Nanobody design against a Sphingomonadaceae toxin

The target is a toxin from Sphingomonadaceae: MTPVELSEAADTDIEEILLYGIERFGVETAEAYVRGFDDCFDLISDHPAIGAVHETVRPPIHSLPHGSHRIYYDVLPDRIVVRRVLHKAMDVERWL

The starting nanobody, numbered sequentially along its chain, is: EVQLVESGGRLVRTGGSLRLSCAASGYTFKRIIMGWFRQAPGKEREVVAAIKLRNDETWYADSVKGRFTISRDNAKNTVYLQMNSLKPEDTAVYYCARGVDYGFRRIREQLFLYWGQGTQVTVSS

Here is the predicted structure of the unmutated complex.
Amino acid sequence: MTPVELSEAADTDIEEILLYGIERFGVETAEAYVRGFDDCFDLISDHPAIGAVHETVRPPIHSLPHGSHRIYYDVLPDRIVVRRVLHKAMDVERWL
Amino acid sequence: EVQLVESGGRLVRTGGSLRLSCAASGYTFKRIIMGWFRQAPGKEREVVAAIKLRNDETWYADSVKGRFTISRDNAKNTVYLQMNSLKPEDTAVYYCARGVDYGFRRIREQLFLYWGQGTQVTVSS
Repeated sequence: MTPVELSEAADTDIEEILLYGIERFGVETAEAYVRGFDDCFDLISDHPAIGAVHETVRPPIHSLPHGSHRIYYDVLPDRIVVRRVLHKAMDVERWL
Repeated sequence: EVQLVESGGRLVRTGGSLRLSCAASGYTFKRIIMGWFRQAPGKEREVVAAIKLRNDETWYADSVKGRFTISRDNAKNTVYLQMNSLKPEDTAVYYCARGVDYGFRRIREQLFLYWGQGTQVTVSS
């Protein structure tokens, strides 16, 4: 299994998603949604190349959807780094 | 159902020591942060210490650094607060709380989603 690390930016992205979700949908719904990111990280750890590759981003980056968001990550020789977790409506070239 | 049960609060003398325990229902979720909060009479609740269960990274309020130690026992799903060199100002109801381990650089009470009933610690002069 390839270890998965979160960048500071990605960690903050998920914190904000959780806080927004608590305010809008309540604690139980928000926690379940955010827990889904952990399932996604496990999947990426087992299958690093599973995410779509964004060739127009330099260097190219993988992504995997979860709900209304996409997880953007780099596959490195010894680990995976999650760079951002962005809403699907956000322009990846602008926010990475 | 998530439940948190604190124990170990009691009356102790200034300079004494006390260990609080918090038993938690098991989750398989990796990113759990556990925290101890306290509320003294007439004051707002404040965070005392926190620990990430994923990697044992800890955080302490300045008022307790060097005196209190947070730790955990994975096999028992239990988090501890060892309190040494107790002062009358440490008198409070101590709460165990469980949250999601994102944005840990800064302890935000809003990230703690489940709370125990509290255990009273009283430090006499």

All structures and binding effects described here are computed predictions, not measurements.

1. With Y27R, D101S and G103F, the binder may well be expected to bind less avidly. Its Tyr27 and Asp101 only graze the target, and their replacements make no lasting contact. In CDR3, the backbone hydrogen bond from Gly103 to target Asp11 gives way to phenylalanine packing, while Val100 loses target Leu18. Glycine may permit a loop shape that a bulky residue cannot, though no mutation is tested alone. The starting sequence remains the working design.

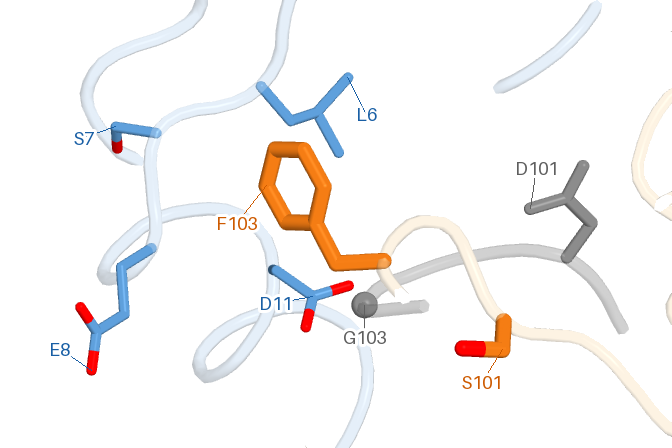
G103F and D101S near target Leu6, Ser7, Glu8 and Asp11, with old side chains gray, new ones orange and target residues blue. Each close-up shows one of several predicted models, with close polar atoms joined by dashes; only those that persist from model to model count as bonds in the text.

2. For F104G with Q110E, the predicted call is no real difference. Both CDR3 positions lie at the fringe: before and after, residue 104 brushes target Asp11 and residue 110 brushes target Leu19. Such light contacts probably contribute little, and the working design stays as it is.

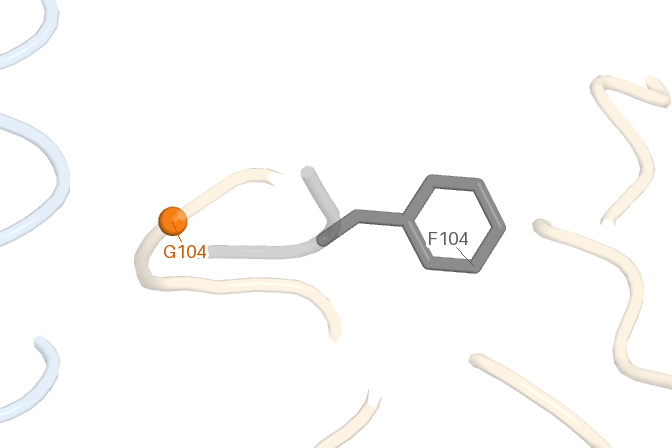
F104G, with no target residue near enough to be drawn.

3. The variant with R31N and F104G is classified as affinity-enhancing in the prediction. In CDR1, Arg31 rests against target Leu6, whereas Asn31 lies against target Arg35 and hydrogen-bonds to it. The binder shifts, and its Arg54 and Arg98 gain salt bridges to target Asp38 and Glu31, respectively, although Arg98 also nears the like-charged target Arg35. Since F104G also appears in the neutral variant 2, Asn31 is the likelier cause. Both mutations enter the working design.

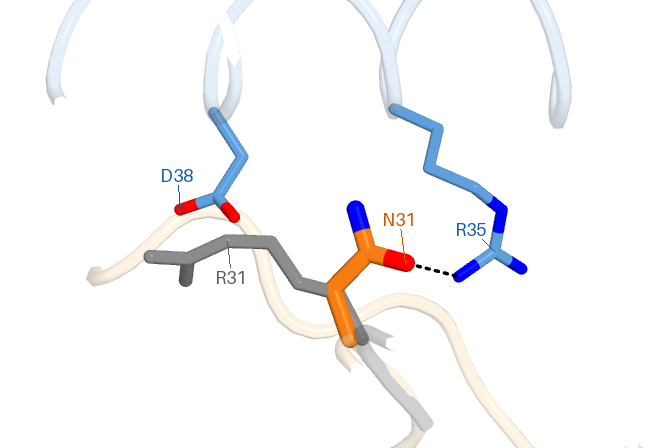
R31N beside target Arg35 and Asp38.

4. If the binder undergoes N31R and I32Q, its complex is predicted to form less readily. Binder residue 31 leaves target Arg35 for Leu6 and Asp38, and Gln32 lacks the isoleucine's faint contact with that arginine. The pose moves, breaking the bridge from binder Arg54 to target Asp38. This suggests that a short, neutral amide at 31 supports the better placement. Neither mutation is kept.

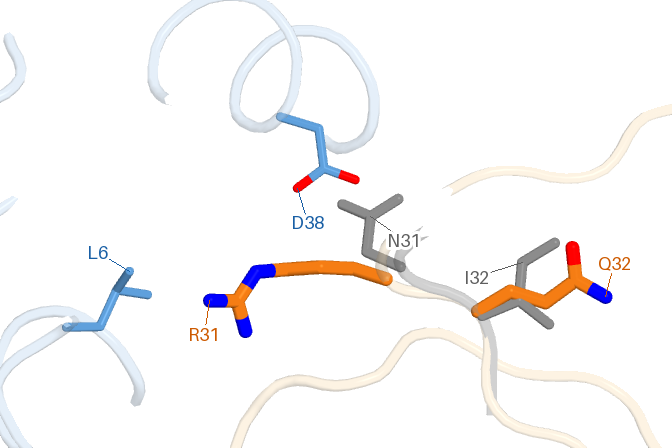
N31R and I32Q with target Leu6 and Asp38.

5. Following T28D and F29E, modelled binding is essentially unaltered. The binder gives up the packing of Phe29 against target Arg35, but its new Asp28 forms a salt bridge with the same residue. One CDR1 interaction plausibly compensates for the other, and the working design is unchanged.

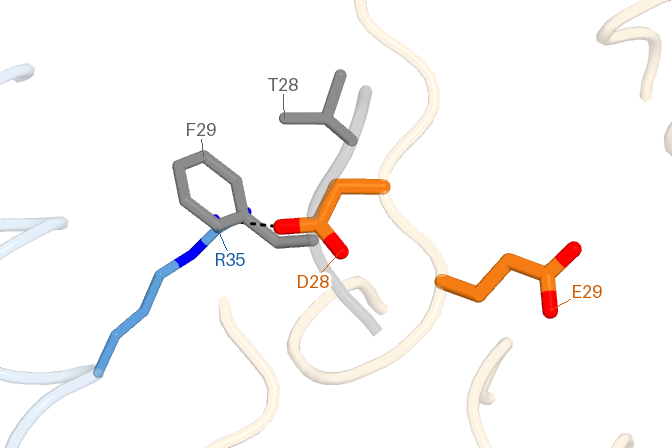
T28D and F29E near target Arg35.

6. With T28D, L53S and N55D, the binder may well hold the target less tightly, according to the prediction. None of these CDR1 and CDR2 positions engages the target steadily, before or after. Binder Asn31 loses a hydrogen bond to target Arg35, but that also happens in variant 5 without penalty, so the contacts do not explain the result. The variant is dropped.

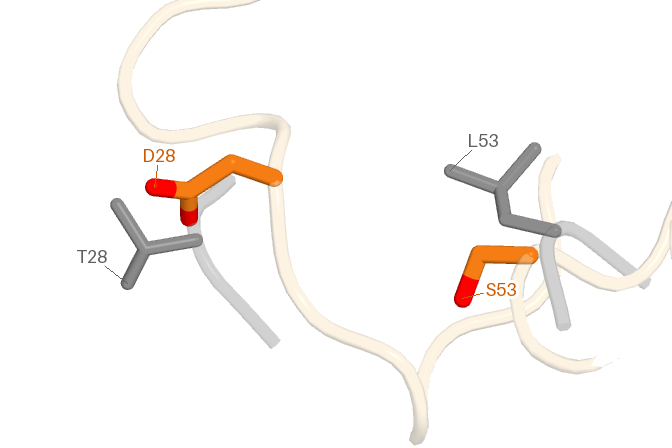
T28D and L53S, with no target residue within drawing distance.

7. For N31R with E57S, the computed call is worse. Binder position 57 has no stable contact in either form. Arg31 again trades target Arg35 for Leu6, the pose shifts, and binder Arg54 loses target Asp38. The same loss with a different partner mutation strengthens the case for Asn31, which the working design retains.

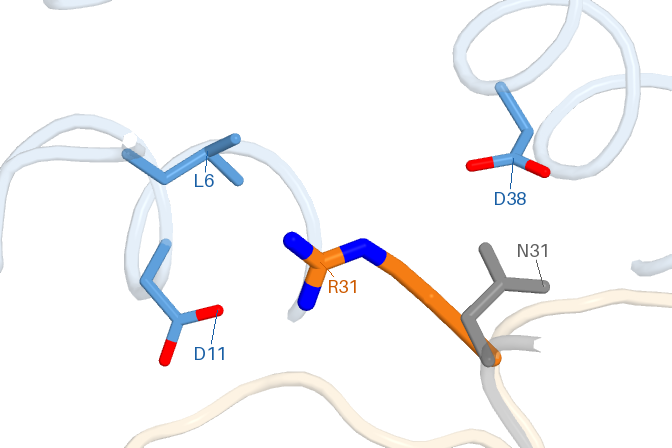
N31R with target Leu6, Asp11 and Asp38.

8. The variant with F29Y and L113N is classified as strongly reducing predicted affinity. It cannot be placed reliably, so its new contacts are unknown. In the working design, Phe29 lies against target Arg35, and CDR3 Leu113 covers target Leu18, Val27 and Glu31. A polar asparagine would probably suit that largely hydrophobic patch poorly, although the tyrosine may contribute. Both mutations are discarded.

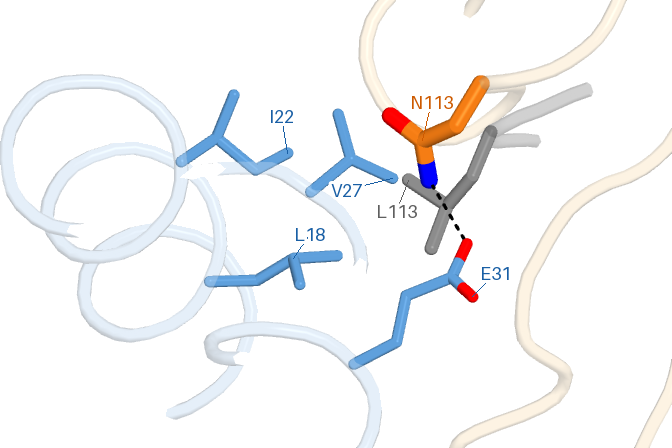
L113N among target Leu18, Ile22, Val27 and Glu31.

9. If the binder undergoes T28D, K52Y and Q110R, the complex is expected to form more readily. Binder Gln110 rests on target Glu15 and Leu19; arginine keeps the leucine contact and forms a salt bridge with the glutamate. Binder Asp28 only skims target Arg35, and position 52 makes no steady contact. Elsewhere, binder Lys30 gains bridges to target Asp38 and Asp39. Better charge pairing with these acidic helices is a reasonable explanation, and all three mutations are carried forward.

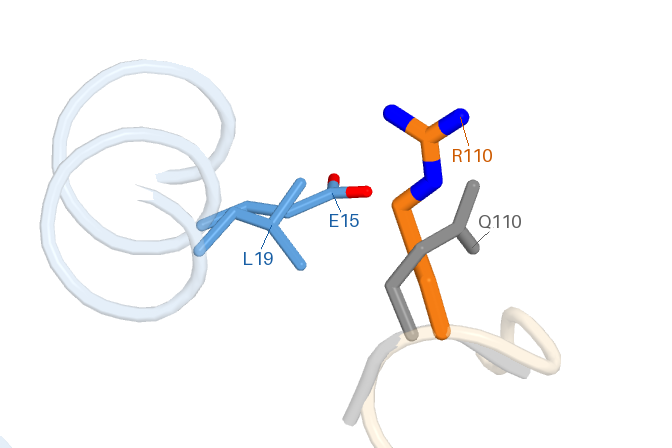
Q110R beside target Glu15 and Leu19.

10. Following D28N and R106Y, predicted binding is sharply reduced. CDR3 Arg106 forms a salt bridge with target Asp11 and hydrogen-bonds to target Thr12 and the Glu8 backbone, whereas tyrosine offers only packing. Binder residue 28 loses its slight touch on target Arg35, and Lys30 its bridges to target Asp38 and Asp39. The missing arginine network is a likely cause, and the working design stands.

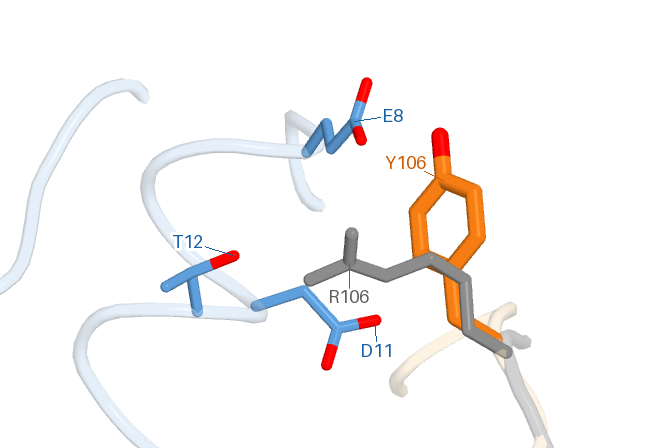
R106Y with target Glu8, Asp11 and Thr12.

11. With R54K and Y102K, the prediction is that the binder may well bind far less avidly. No dependable pose emerges. In the working design, Arg54 pairs with target Asp38, while CDR3 Tyr102 sits against target Leu6, Ile14 and Val34 and hydrogen-bonds to target Asp11. Lysine preserves the charge at 54 but cannot mimic a ring at 102, making the latter the stronger suspect. Neither is adopted.

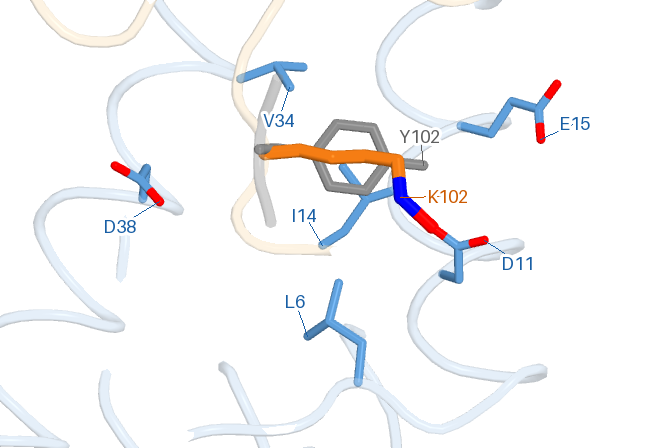
Y102K among target Leu6, Asp11, Ile14, Glu15, Val34 and Asp38.

12. For K30V with R110E, the modelled call is much worse. Binder Lys30 bridges to target Asp38, Asp39 and Asp42, and valine engages none of them. Binder Glu110 still packs but puts negative charge beside target Glu15. Because glutamate is tolerated in place of glutamine in variant 2, the lost salt bridges may matter more than the repulsion. The working design keeps both basic residues.

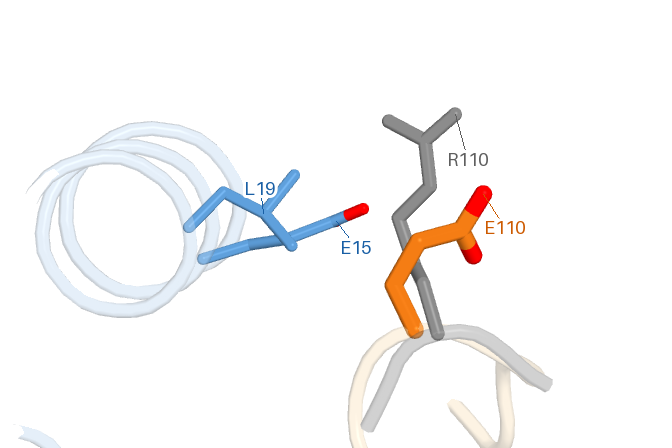
R110E next to target Glu15 and Leu19.

13. The variant with N31D and V100H has a predicted classification of strongly affinity-reducing. Its placement is too uncertain to interpret. Binder Asn31 by now hydrogen-bonds to target Asp38, which could repel an aspartate. Binder Val100 lies against target Leu18 and Glu31, where a larger, polar histidine may fit badly. Either could account for the loss, and both are set aside.

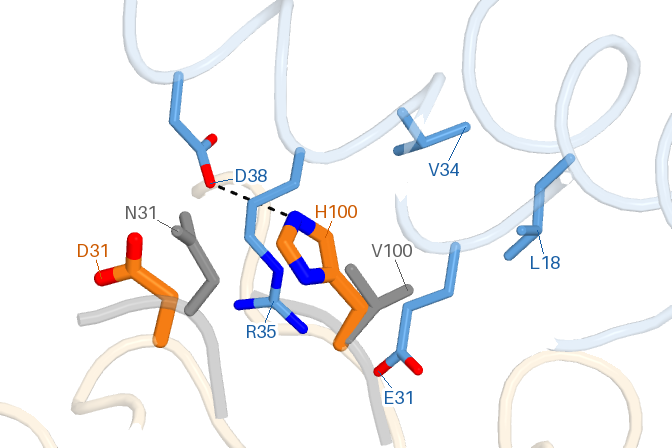
V100H and N31D with target Leu18, Glu31, Val34, Arg35 and Asp38.

14. If the binder undergoes Y102F and L111D, the complex is predicted to form far less readily. There is no trustworthy pose to inspect. Phenylalanine keeps the ring of binder Tyr102 but lacks its hydroxyl, a likely partner for target Asp11. Binder Leu111 rests on target Glu15, so aspartate there could bring like charges together. The effects cannot be separated, and neither mutation is retained.

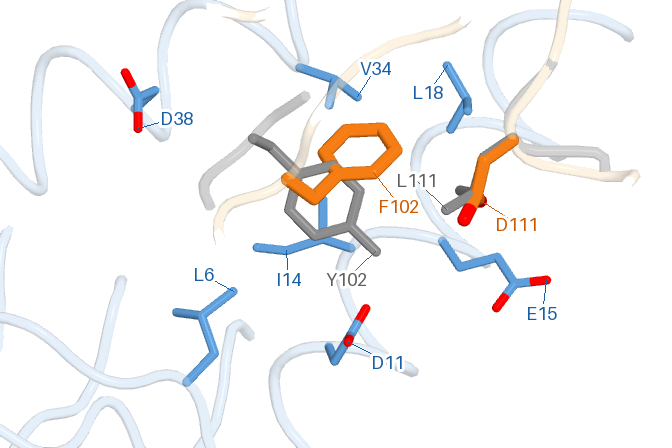
Y102F and L111D laid onto the working design's pose, near target residues including Asp11, Ile14, Glu15 and Leu18.

15. Following K30I and Y102N, computed binding is greatly reduced. The variant has no well-defined position on the target. Isoleucine cannot make the salt bridges of binder Lys30, and asparagine is probably too small and polar to cover target Leu6, Ile14 and Val34 as tyrosine does. The working design is left unchanged.

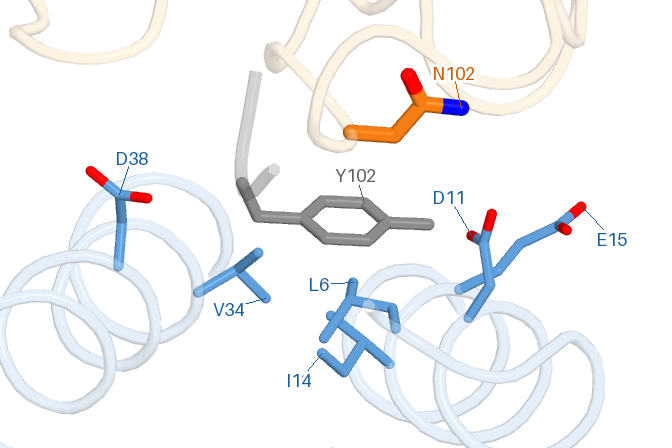
Y102N laid onto the working design's pose, with target Leu6, Asp11, Ile14, Glu15, Val34 and Asp38.

16. With V100I and E109P, the modelled binder may well bind more avidly. Its Ile100 keeps valine's contacts with target Leu18 and Glu31 and also reaches Val34. Binder position 109 makes no steady contact either way, but proline removes a negative charge and may stiffen CDR3. Binder Arg106 meanwhile trades its hydrogen bond to target Thr12 for bonds to the backbone of target Leu6 and Ser7. Packing and loop shape could both contribute, and both mutations join the working design.

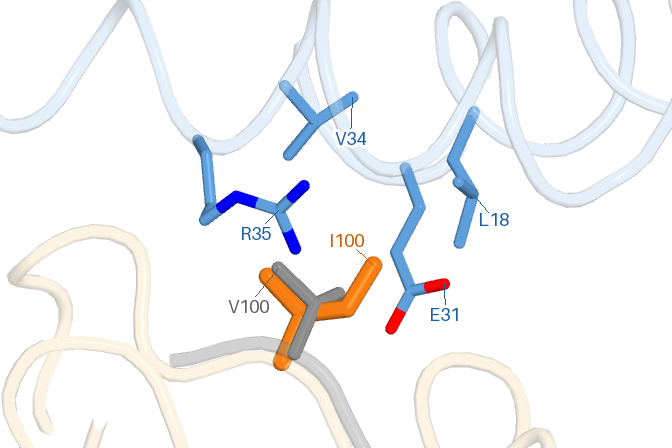
V100I among target Leu18, Glu31, Val34 and Arg35.

17. For Y102V with R106K, the predicted call is far worse. Of the tyrosine's packing partners, binder Val102 keeps only target Val34, while adding a backbone hydrogen bond to target Arg35. Binder Lys106 retains the bridge to target Asp11 but not arginine's hydrogen bonds to the target backbone. The pose shifts, and binder Lys30 loses its salt bridges. Preserving hydrophobicity and charge alone appears insufficient, and the variant is rejected.

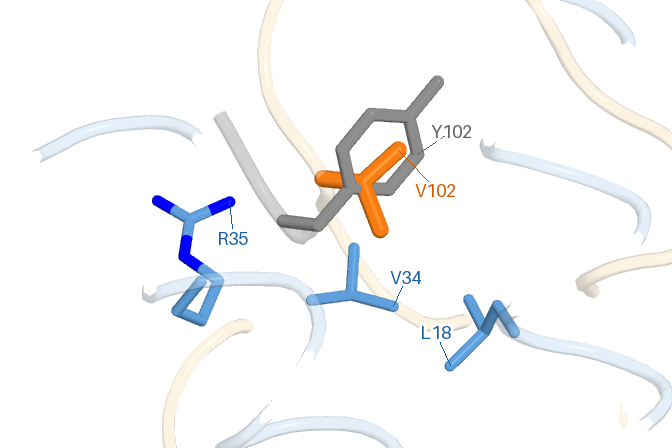
Y102V with target Leu18, Val34 and Arg35.

The best design overall is variant 16, which carries T28D, R31N, K52Y, V100I, F104G, E109P and Q110R. It has a confidently modelled interface and is predicted to bind far better than the start: EVQLVESGGRLVRTGGSLRLSCAASGYDFKNIIMGWFRQAPGKEREVVAAIYLRNDETWYADSVKGRFTISRDNAKNTVYLQMNSLKPEDTAVYYCARGIDYGGRRIRPRLFLYWGQGTQVTVSS

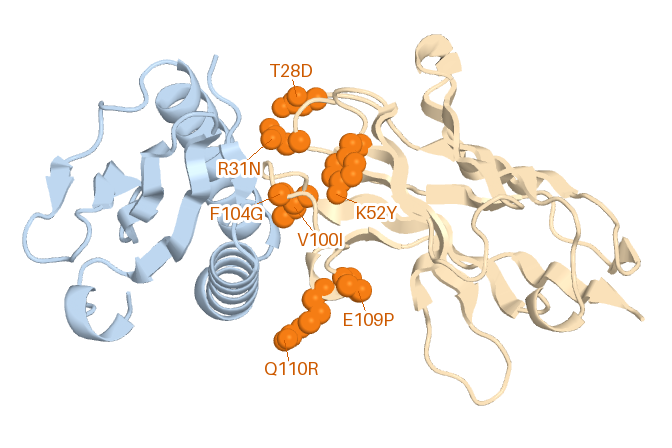
The whole final complex, with the target pale blue, the binder pale orange and side chains that differ from the start as orange spheres.

The predictions favor a binder that covers the target's hydrophobic patch and meets the surrounding acids with positive charge. On the binder, that means Lys30 facing target Asp38, Asp39 and Asp42, Arg54 facing Asp38, Arg106 facing Asp11, and Arg108 and Arg110 facing Glu15. Position 31 is an exception, where neutral asparagine beside target Arg35 fares better than arginine.

For packing, they favor binder Tyr102 against target Leu6, Ile14 and Val34, and the aliphatic Ile100, Leu111 and Leu113 around target Leu18, with binder Tyr114 hydrogen-bonding to target Glu31. They argue against replacing Tyr102 or Arg106, making those aliphatic positions polar, or removing the positive charges at 30 and 110. Because every variant combines mutations, each of these single-position preferences remains an inference.